# Mutating a minibinder against UPF0225 protein GA0070604_3322

The target is the UPF0225 protein GA0070604_3322 from Actinomycetes, or possibly one domain of it. Its binding site consists mostly of loops, which a 66-residue minibinder meets with two helices and the loop between them.

Target sequence: MARRGAGRGAAEGASGACPCGTGRPYPDCCGPIHRGVSTAATAEALMRSRFSAFAVGDVDHLLRSWHSSTRPATLRLDPGLRWLRLEVLGSDRGGLFDTAGTVRFRAHYREAGRPGTLEEHSRFVREDGHWTYLDAVPDRP

Starting binder: MSEEEVEEEFKKLMEGFKKKKDFTKEAFKNIFKAYMSEVLAMYDGEGAEELFEKYKEEFLEWLKKQ

Co-folded model of the target and the binder:
């Protein structure tokens, strides 16, 4: 039998905390956004909703929140990656009344039981009144 | 979040809308829904849906005149 952490099996639903790192329960944070009942008001909120979508496997939200010019036709998530938490490191613009912005973040994951991080500087633009993910800011040569 | 804090957030949103000229009416609706839903998710009283409808009615009256 695989070893379980103390209380994990018995308290599996006790956390409920959204993977995006706000500290709120998923049903009160990213859940409504993933179900399409609400939308992210800022670029940072969209970034958090996209991270939690990776963590819970919500491919439809990821595709819906992609800018039309960069959206892949299909998306297959890597089943070997377990996304654990997000650190938002900074942002530029992306507020309620902006039409563009960027977010820098560090995502923590496990792959084959080994810890890792992914850092990205992501661009966001408002398309038809909604924030969308455009692409990553390229590394300099 | 108290009812007073929710009202302050609504007032801030509407002041921002009044200064913005390049959004479509649909964009204003989407931003209102997204932001006020988030604000009211943090409201700790009863009647969040009634408060949302109150602010939505005020917002739509403003929007009609734009």
């Amino acid at each position: 039998m695989a070893r379980r952490g103390a209380g994990r099996g018995a308290a599996e639903g006790a956390s409920g905390a959204c993977p995006c790192g706000t500290g709120r329960p998923y049903p009160d944070c990213c859940g409504p956004i993933h179900r399409g009942v609400s939308t992210a008001a800022t670029a940072e909120a969209l970034m958090r909703s996209r991270f939690s979508a990776f963590a819970v496997g919500d491919v439809d939200h990821l595709l819906r929140s992609w800018h039309s010019s960069t959206r892949p036709a299909t998306l297959r998530l890597d089943p070997g990656l377990r996304w654990l938490r997000l650190e938002v490191l900074g942002s530029d613009r992306g507020g309620l009344f902006d039409t563009a912005g960027t977010v820098r973040f560090r995502a923590h994951y496990r792959e084959a039981g080994r810890p890792g991080t992914l850092e990205e500087h992501s661009r966001f633009v408002r398309e038809d009144g909604h924030w969308t993910y455009l692409d990553a800011v390229p590394d300099r040569p | 979040m108290s009812e007073e804090e929710v009202e302050e957030e609504f007032k801030k949103l509407m002041e921002g809308f009044k200064k913005k000229k390049d959004f479509t009416k649909e964009a204003f609706k989407n931003i209102f829904k997204a932001y006020m839903s988030e604000v009211l998710a943090m409201y700790d009283g009863e009647g969040a849906e009634e408060l949302f409808e109150k602010y939505k009615e005020e917002f739509l009256e403003w929007l009609k005149k734009q």

The target offers hydrophobic side chains at Leu96 and Phe97, a loop stretch from Ser38 to Ala41, and the strand residues Arg126 and His130. All structures and binding effects here, however plausible, are computed rather than measured. Each candidate is made from and compared with the current lead, initially the starting binder.

## 1. I31F/K33L

In the binder's second helix, Ile31 rests against target Arg126, and Lys33 hydrogen-bonds to the backbone of target Val37. Does I31F/K33L affect binding?

Prediction: It seems to, as binding weakens greatly. No reliable bound arrangement emerges. Crowding by the new ring or loss of the hydrogen bond could be responsible.

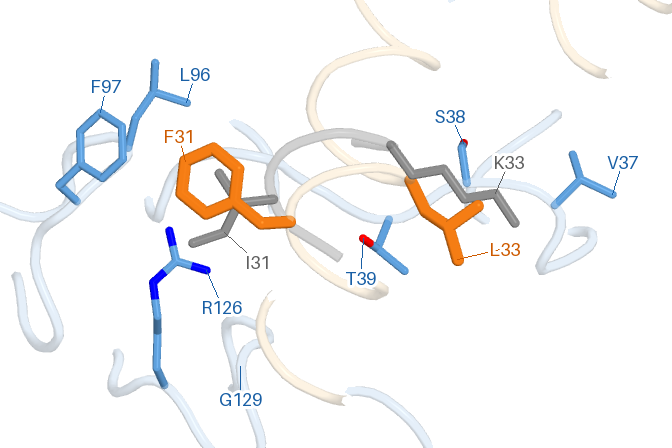
I31F/K33L near target Val37, Leu96, Phe97 and Arg126, with old side chains gray, new ones orange and target residues blue. Dashes in these pictures mark polar contacts in a single prediction; the text follows the consensus of the predictions, so the two can differ.

## 2. L13V/F23D

Binder Leu13, in the first helix, and Phe23, in the loop, both touch target Phe97; Phe23 also meets target Arg126. Is binding lower or higher after L13V/F23D?

Prediction: Much lower. The binder cannot be placed with confidence. Shortening one hydrophobic side chain and making another charged may leave Phe97 poorly covered.

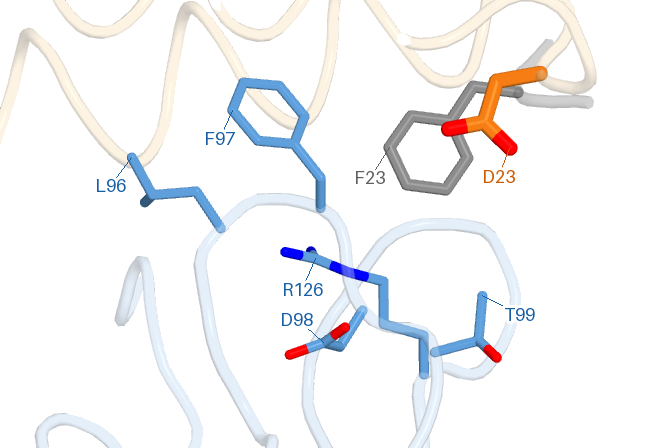
F23D beside target Phe97 and Arg126.

## 3. F23Y

F23Y adds a hydroxyl to the binder ring that lies against target Phe97 and Arg126. How would you describe its impact on binding?

Prediction: Strongly negative, most likely. There is no dependable complex to inspect. Perhaps the rigid ring pushes its hydroxyl somewhere that lacks room or a hydrogen-bond partner.

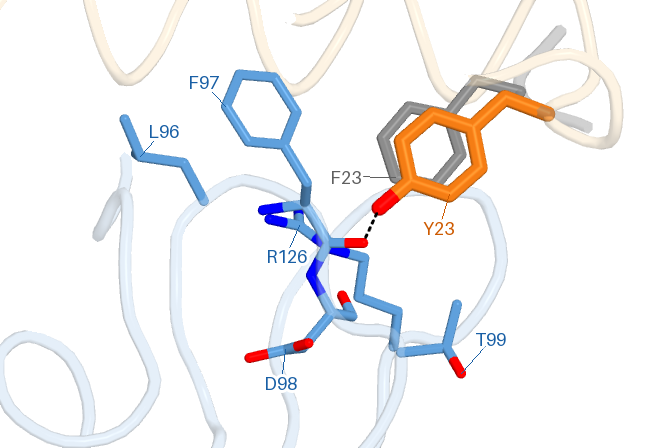
F23Y beside target Phe97, Thr99 and Arg126.

## 4. F23Y/N30F

The same tyrosine now comes with a mutation of binder Asn30, a second-helix residue that touches and hydrogen-bonds to target His130. Is F23Y/N30F affinity-enhancing, affinity-reducing or affinity-neutral?

Prediction: Sharply affinity-reducing. The binder's placement is again uncertain. Since F23Y alone does similar damage, this says little about Phe30.

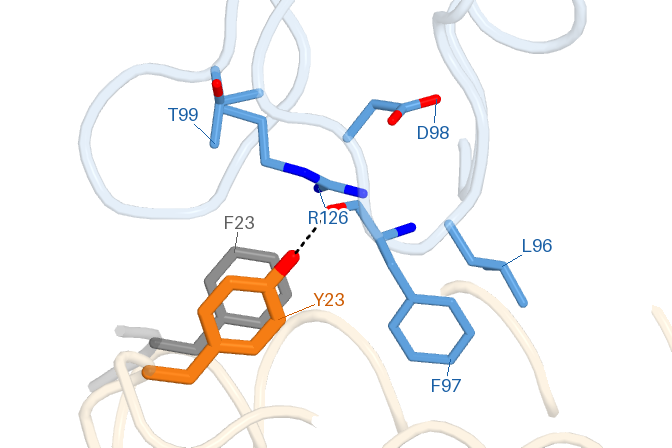
The pair's F23Y mutation near target Leu96, Phe97 and Arg126.

## 5. K33R

Binder Lys33 donates a hydrogen bond to the backbone of target Val37. Does K33R, which keeps the positive charge, affect binding?

Prediction: It doesn't appear to. Arg33 finds no lasting partner, while binder Phe23 gains contact with target Thr99. The hydrogen bond seems dispensable, and the current lead stays.

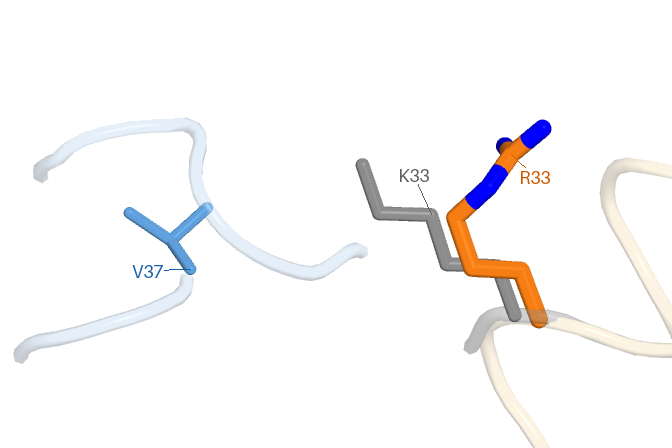
K33R beside target Val37.

## 6. F17A/S37G

Binder Phe17, in the first helix, leans on target Phe97, whereas binder Ser37, in the second, has no consistent target contact. Is binding lower or higher after F17A/S37G?

Prediction: Neither; essentially the same. Ala17 still touches Phe97, binder Phe28 and Ile31 join it there, and Ile31 also reaches target Leu96. Binder Asn30 loses its hydrogen bond to target His130. Repacking may make up for the missing ring, but the pair is not kept.

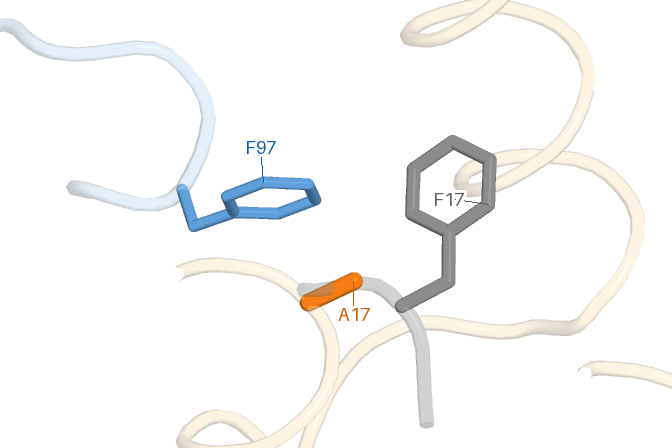
F17A beside target Phe97.

## 7. G16L

Gly16, in the binder's first helix, only grazes target Phe97. What impact would you expect G16L to have on binding?

Prediction: Negative, most likely. No trustworthy bound structure results. Leucine generally suits an aromatic neighbor, but this spot may be too tight for it.

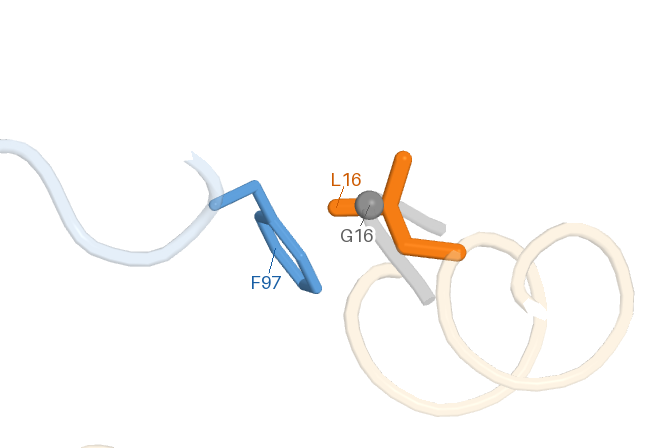
G16L beside target Phe97.

## 8. N30I/A41G

Binder Asn30 hydrogen-bonds to target His130, and binder Ala41, farther along the second helix, brushes target Arg24. Does N30I/A41G enhance affinity, reduce it or leave it alone?

Prediction: It greatly enhances affinity, and this candidate becomes the current lead. Ile30 lies against target Gly129 and His130, Gly41 still just brushes Arg24, and binder Phe23 picks up target Thr99. A snug nonpolar fit may be worth more than the hydrogen bond, although this pair alone cannot assign the credit.

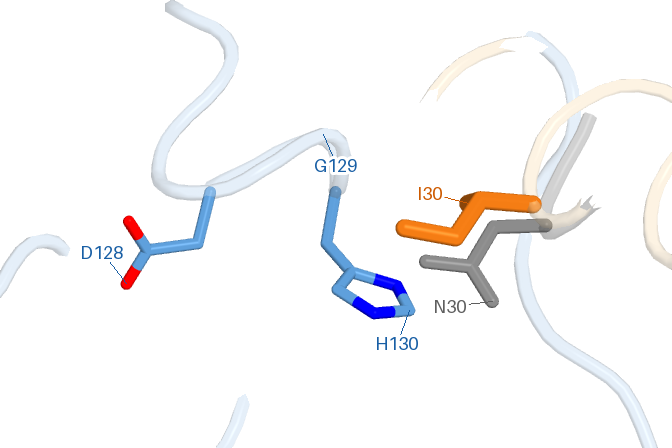
N30I beside target Asp128, Gly129 and His130.

## 9. I31S/E38R

In the current lead, Ile31 contacts target Leu96 and Arg126, while Glu38, on the same helix, skims target Ala41. Does I31S/E38R change binding?

Prediction: It seems to, with binding far weaker. The complex is too uncertain to read. Serine may give up useful hydrophobic packing, though the charge reversal could also contribute.

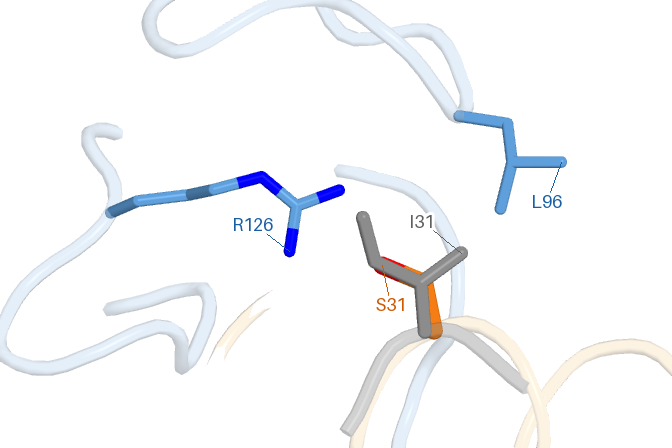
I31S beside target Leu96 and Arg126.

## 10. G16S/I30K

Binder Gly16 sits at the edge of target Phe97, and binder Ile30 covers target Gly129 and His130. Is binding lower or higher after G16S/I30K?

Prediction: Far lower. No convincing placement is found. A flexible, charged lysine plausibly substitutes poorly for isoleucine, but this candidate does not separate the mutations.

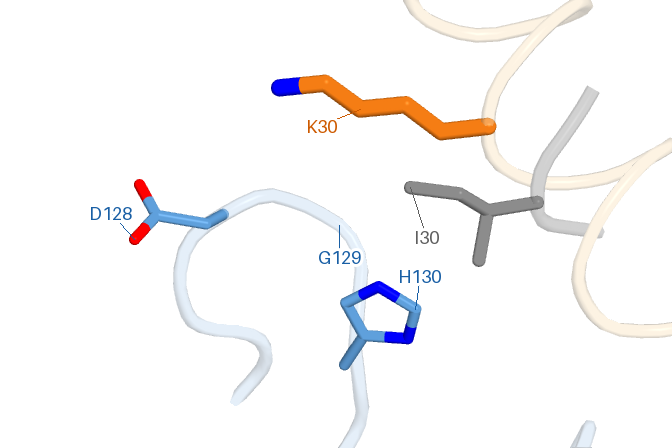
I30K beside target Asp128, Gly129 and His130.

## 11. I30S/G41Y

Binder Ile30 meets target Gly129 and His130, while binder Gly41 scarcely reaches target Arg24. How would you describe the impact of I30S/G41Y?

Prediction: Negative, most likely. Ser30 hydrogen-bonds through its backbone to target Thr39 and also bonds to the Gly129 backbone. Tyr41 lies against target Arg24 and Asp28. Binder Lys33 bonds to the backbone of target Val37, binder Glu38 forms a salt bridge with Arg24, and binder Tyr35 loses target Ala41. The new polar contacts may not repay the cost of shedding water and losing nonpolar packing.

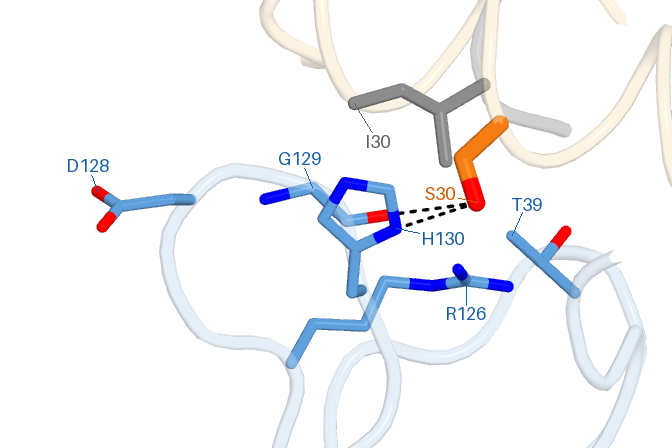
I30S among target Thr39, Gly129 and His130.

## 12. I30L

I30L swaps the binder isoleucine at target Gly129 and His130 for its isomer. Would you categorize it as affinity-enhancing, affinity-reducing or affinity-neutral?

Prediction: Strongly affinity-reducing. Leu30 touches the same residues, and binder Lys20 gains a hydrogen bond to the backbone of target Phe97, so the contacts do not explain the loss. Where the side chain branches may matter.

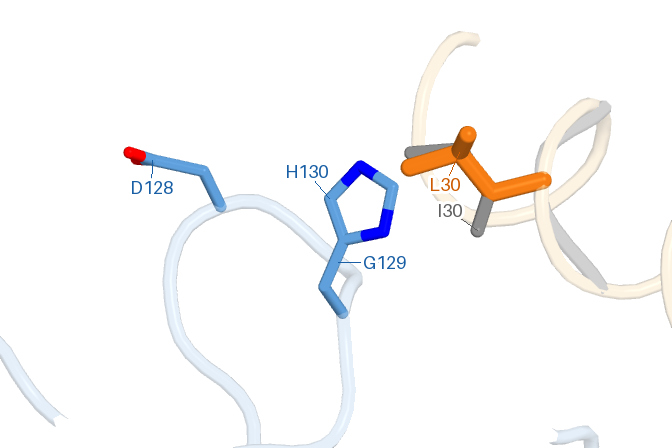
I30L beside target Asp128, Gly129 and His130.

## 13. K20Q

Lys20, in the binder's loop, makes only glancing contact with target Phe97. Does K20Q affect binding?

Prediction: It seems to, as binding improves, and the current lead now includes K20Q. Gln20 settles against Phe97, while binder Phe23 loses target Thr99. A shorter, neutral amide may sit more comfortably beside this ring.

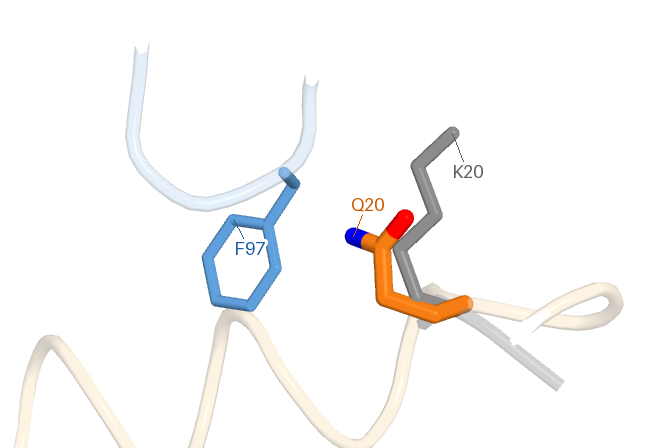
K20Q beside target Phe97.

## 14. G16N

Binder Gly16 still hardly reaches target Phe97. Is binding lower or higher after G16N?

Prediction: Much lower. Asn16 does contact Phe97, so the loss has no obvious source in the contacts. The cost may lie in fitting a larger, polar group into a confined space.

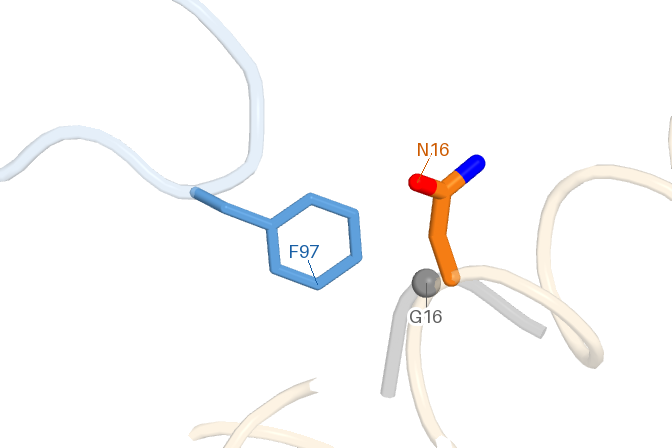
G16N beside target Phe97.

## 15. F23Q/K29E

Binder Phe23 now rests only on target Phe97, and Lys29, in the binder's second helix, has no stable target partner. What is the impact of F23Q/K29E on binding?

Prediction: Positive, most likely, and both mutations enter the current lead. Gln23 merely grazes Phe97 and Glu29 makes no lasting contact, which leaves the gain unexplained. Flexible glutamine might fit where rigid tyrosine did not, or the charge reversal might help; neither mutation is tested alone.

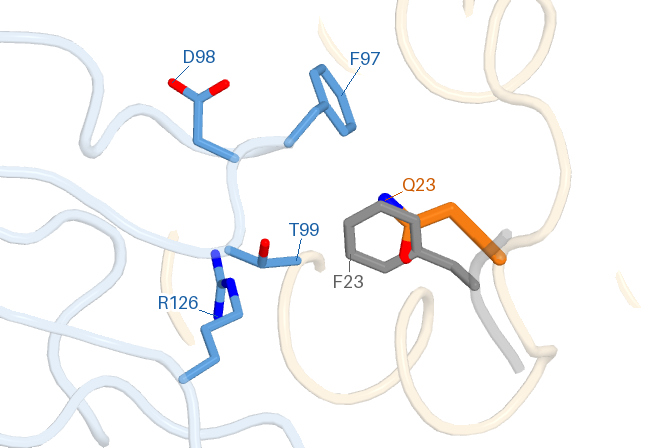
F23Q near target Phe97, Thr99 and Arg126.

## 16. G41Y

Binder Gly41 lightly touches target Arg24 and Asp28. Is G41Y on its own affinity-enhancing, affinity-reducing or affinity-neutral?

Prediction: Severely affinity-reducing. Tyr41 presses against both residues and hydrogen-bonds to Asp28. Those contacts look favorable, so one can only infer a hidden cost, perhaps bulk that disturbs how the helix sits.

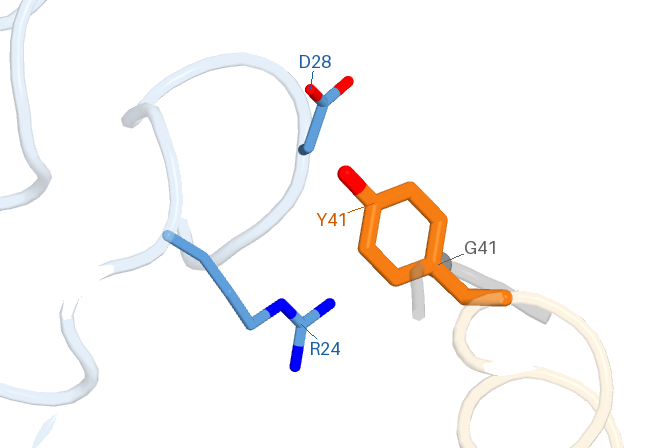
G41Y beside target Arg24 and Asp28.

## 17. I30N

I30N restores the starting residue where binder Ile30 meets target Gly129 and His130. Does it affect binding?

Prediction: It seems to, as binding weakens. Asn30 keeps contact with His130 but loses Gly129. This reversal isolates the position and suggests that isoleucine supplies at least part of the gain in candidate 8.

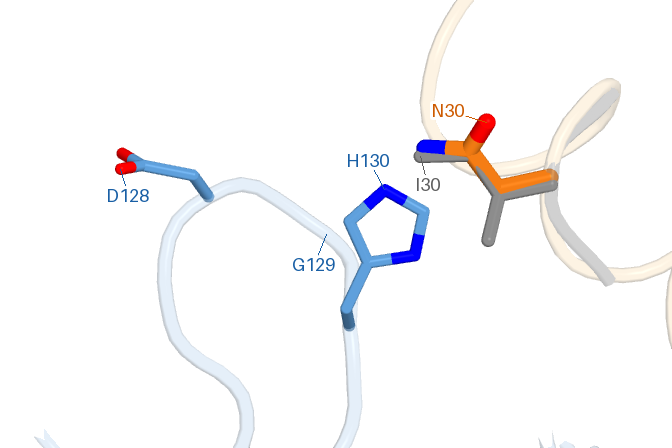
I30N beside target Asp128, Gly129 and His130.

## 18. G16S

G16S gives binder Gly16, at the fringe of target Phe97, a small polar side chain. Is binding lower or higher?

Prediction: Neither; essentially the same, so glycine stays. Ser16 rests against Phe97 and is apparently small enough to fit, unlike leucine or asparagine. That points toward I30K as the trouble in candidate 10, although the surrounding sequence differs.

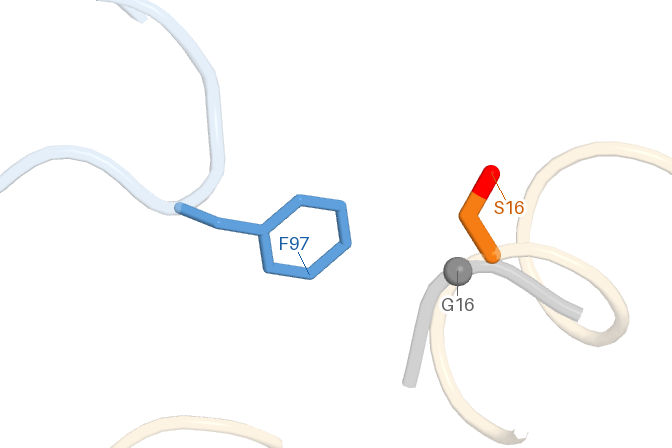
G16S beside target Phe97.

## 19. A34Q

Ala34, in the binder's second helix, sits against target Ala41. How would you describe the impact of A34Q on binding?

Prediction: Strongly negative, most likely. Gln34 contacts target Thr39, Ala40 and Ala41, and hydrogen-bonds to target Thr39, Arg126 and the Ala40 backbone. Binder Gln23 gains a bond to the backbone of target Phe97, but binder Tyr35 loses target Ala41. The longer side chain may disrupt a close fit that extra hydrogen bonds cannot replace.

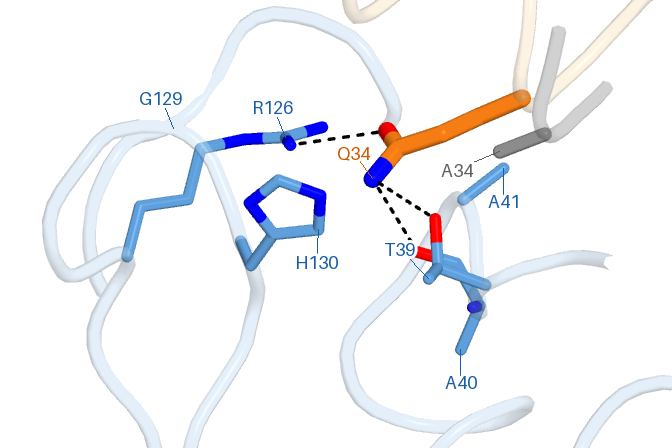
A34Q among target Thr39, Ala40, Ala41 and Arg126.

## The final design and its lessons

The best design overall is candidate 15, carrying K20Q/F23Q/K29E/N30I/A41G. It is predicted to bind far better than the starting binder, and its interface is modelled with confidence.

Final binder: MSEEEVEEEFKKLMEGFKKQKDQTKEAFEIIFKAYMSEVLGMYDGEGAEELFEKYKEEFLEWLKKQ

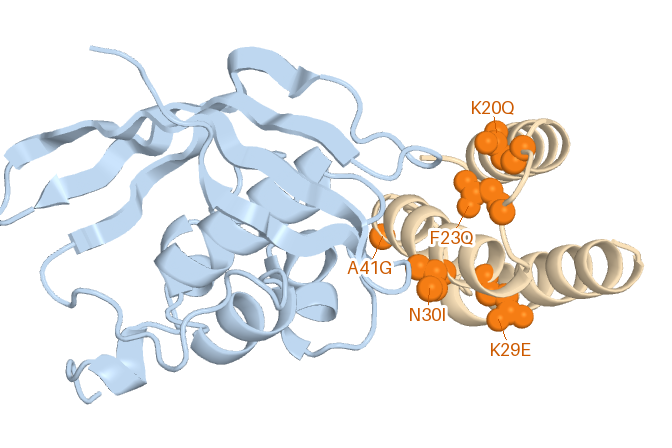
The final complex, with the target pale blue, the binder pale orange and side chains that differ from the start as orange spheres.

The predictions favor a binder that surrounds the target's hydrophobic loop. Binder Phe17, Gln20 and Ile31 meet target Phe97, while binder Ile31 and Tyr35 cover target Leu96. Glutamine is preferred to lysine at binder position 20. Isoleucine is the safer choice at 31, though its replacements appear only in pairs, and the ring at 17 seems replaceable.

Along the second helix, the predictions favor isoleucine at binder position 30, against target Gly129 and His130, where even leucine fares poorly. They also favor small Ala34, which joins Tyr35 against target Ala41. Binder Met42 extends the interface to target Arg24, though its contribution is untested. Binder Gln23 and Glu29 are supported only as a pair.

For predicted affinity, keep glycine or serine at binder position 16, and avoid tyrosine at 23 or 41 and glutamine at 34. This target appears to reward close, well-shaped packing more than added bulk or extra hydrogen bonds.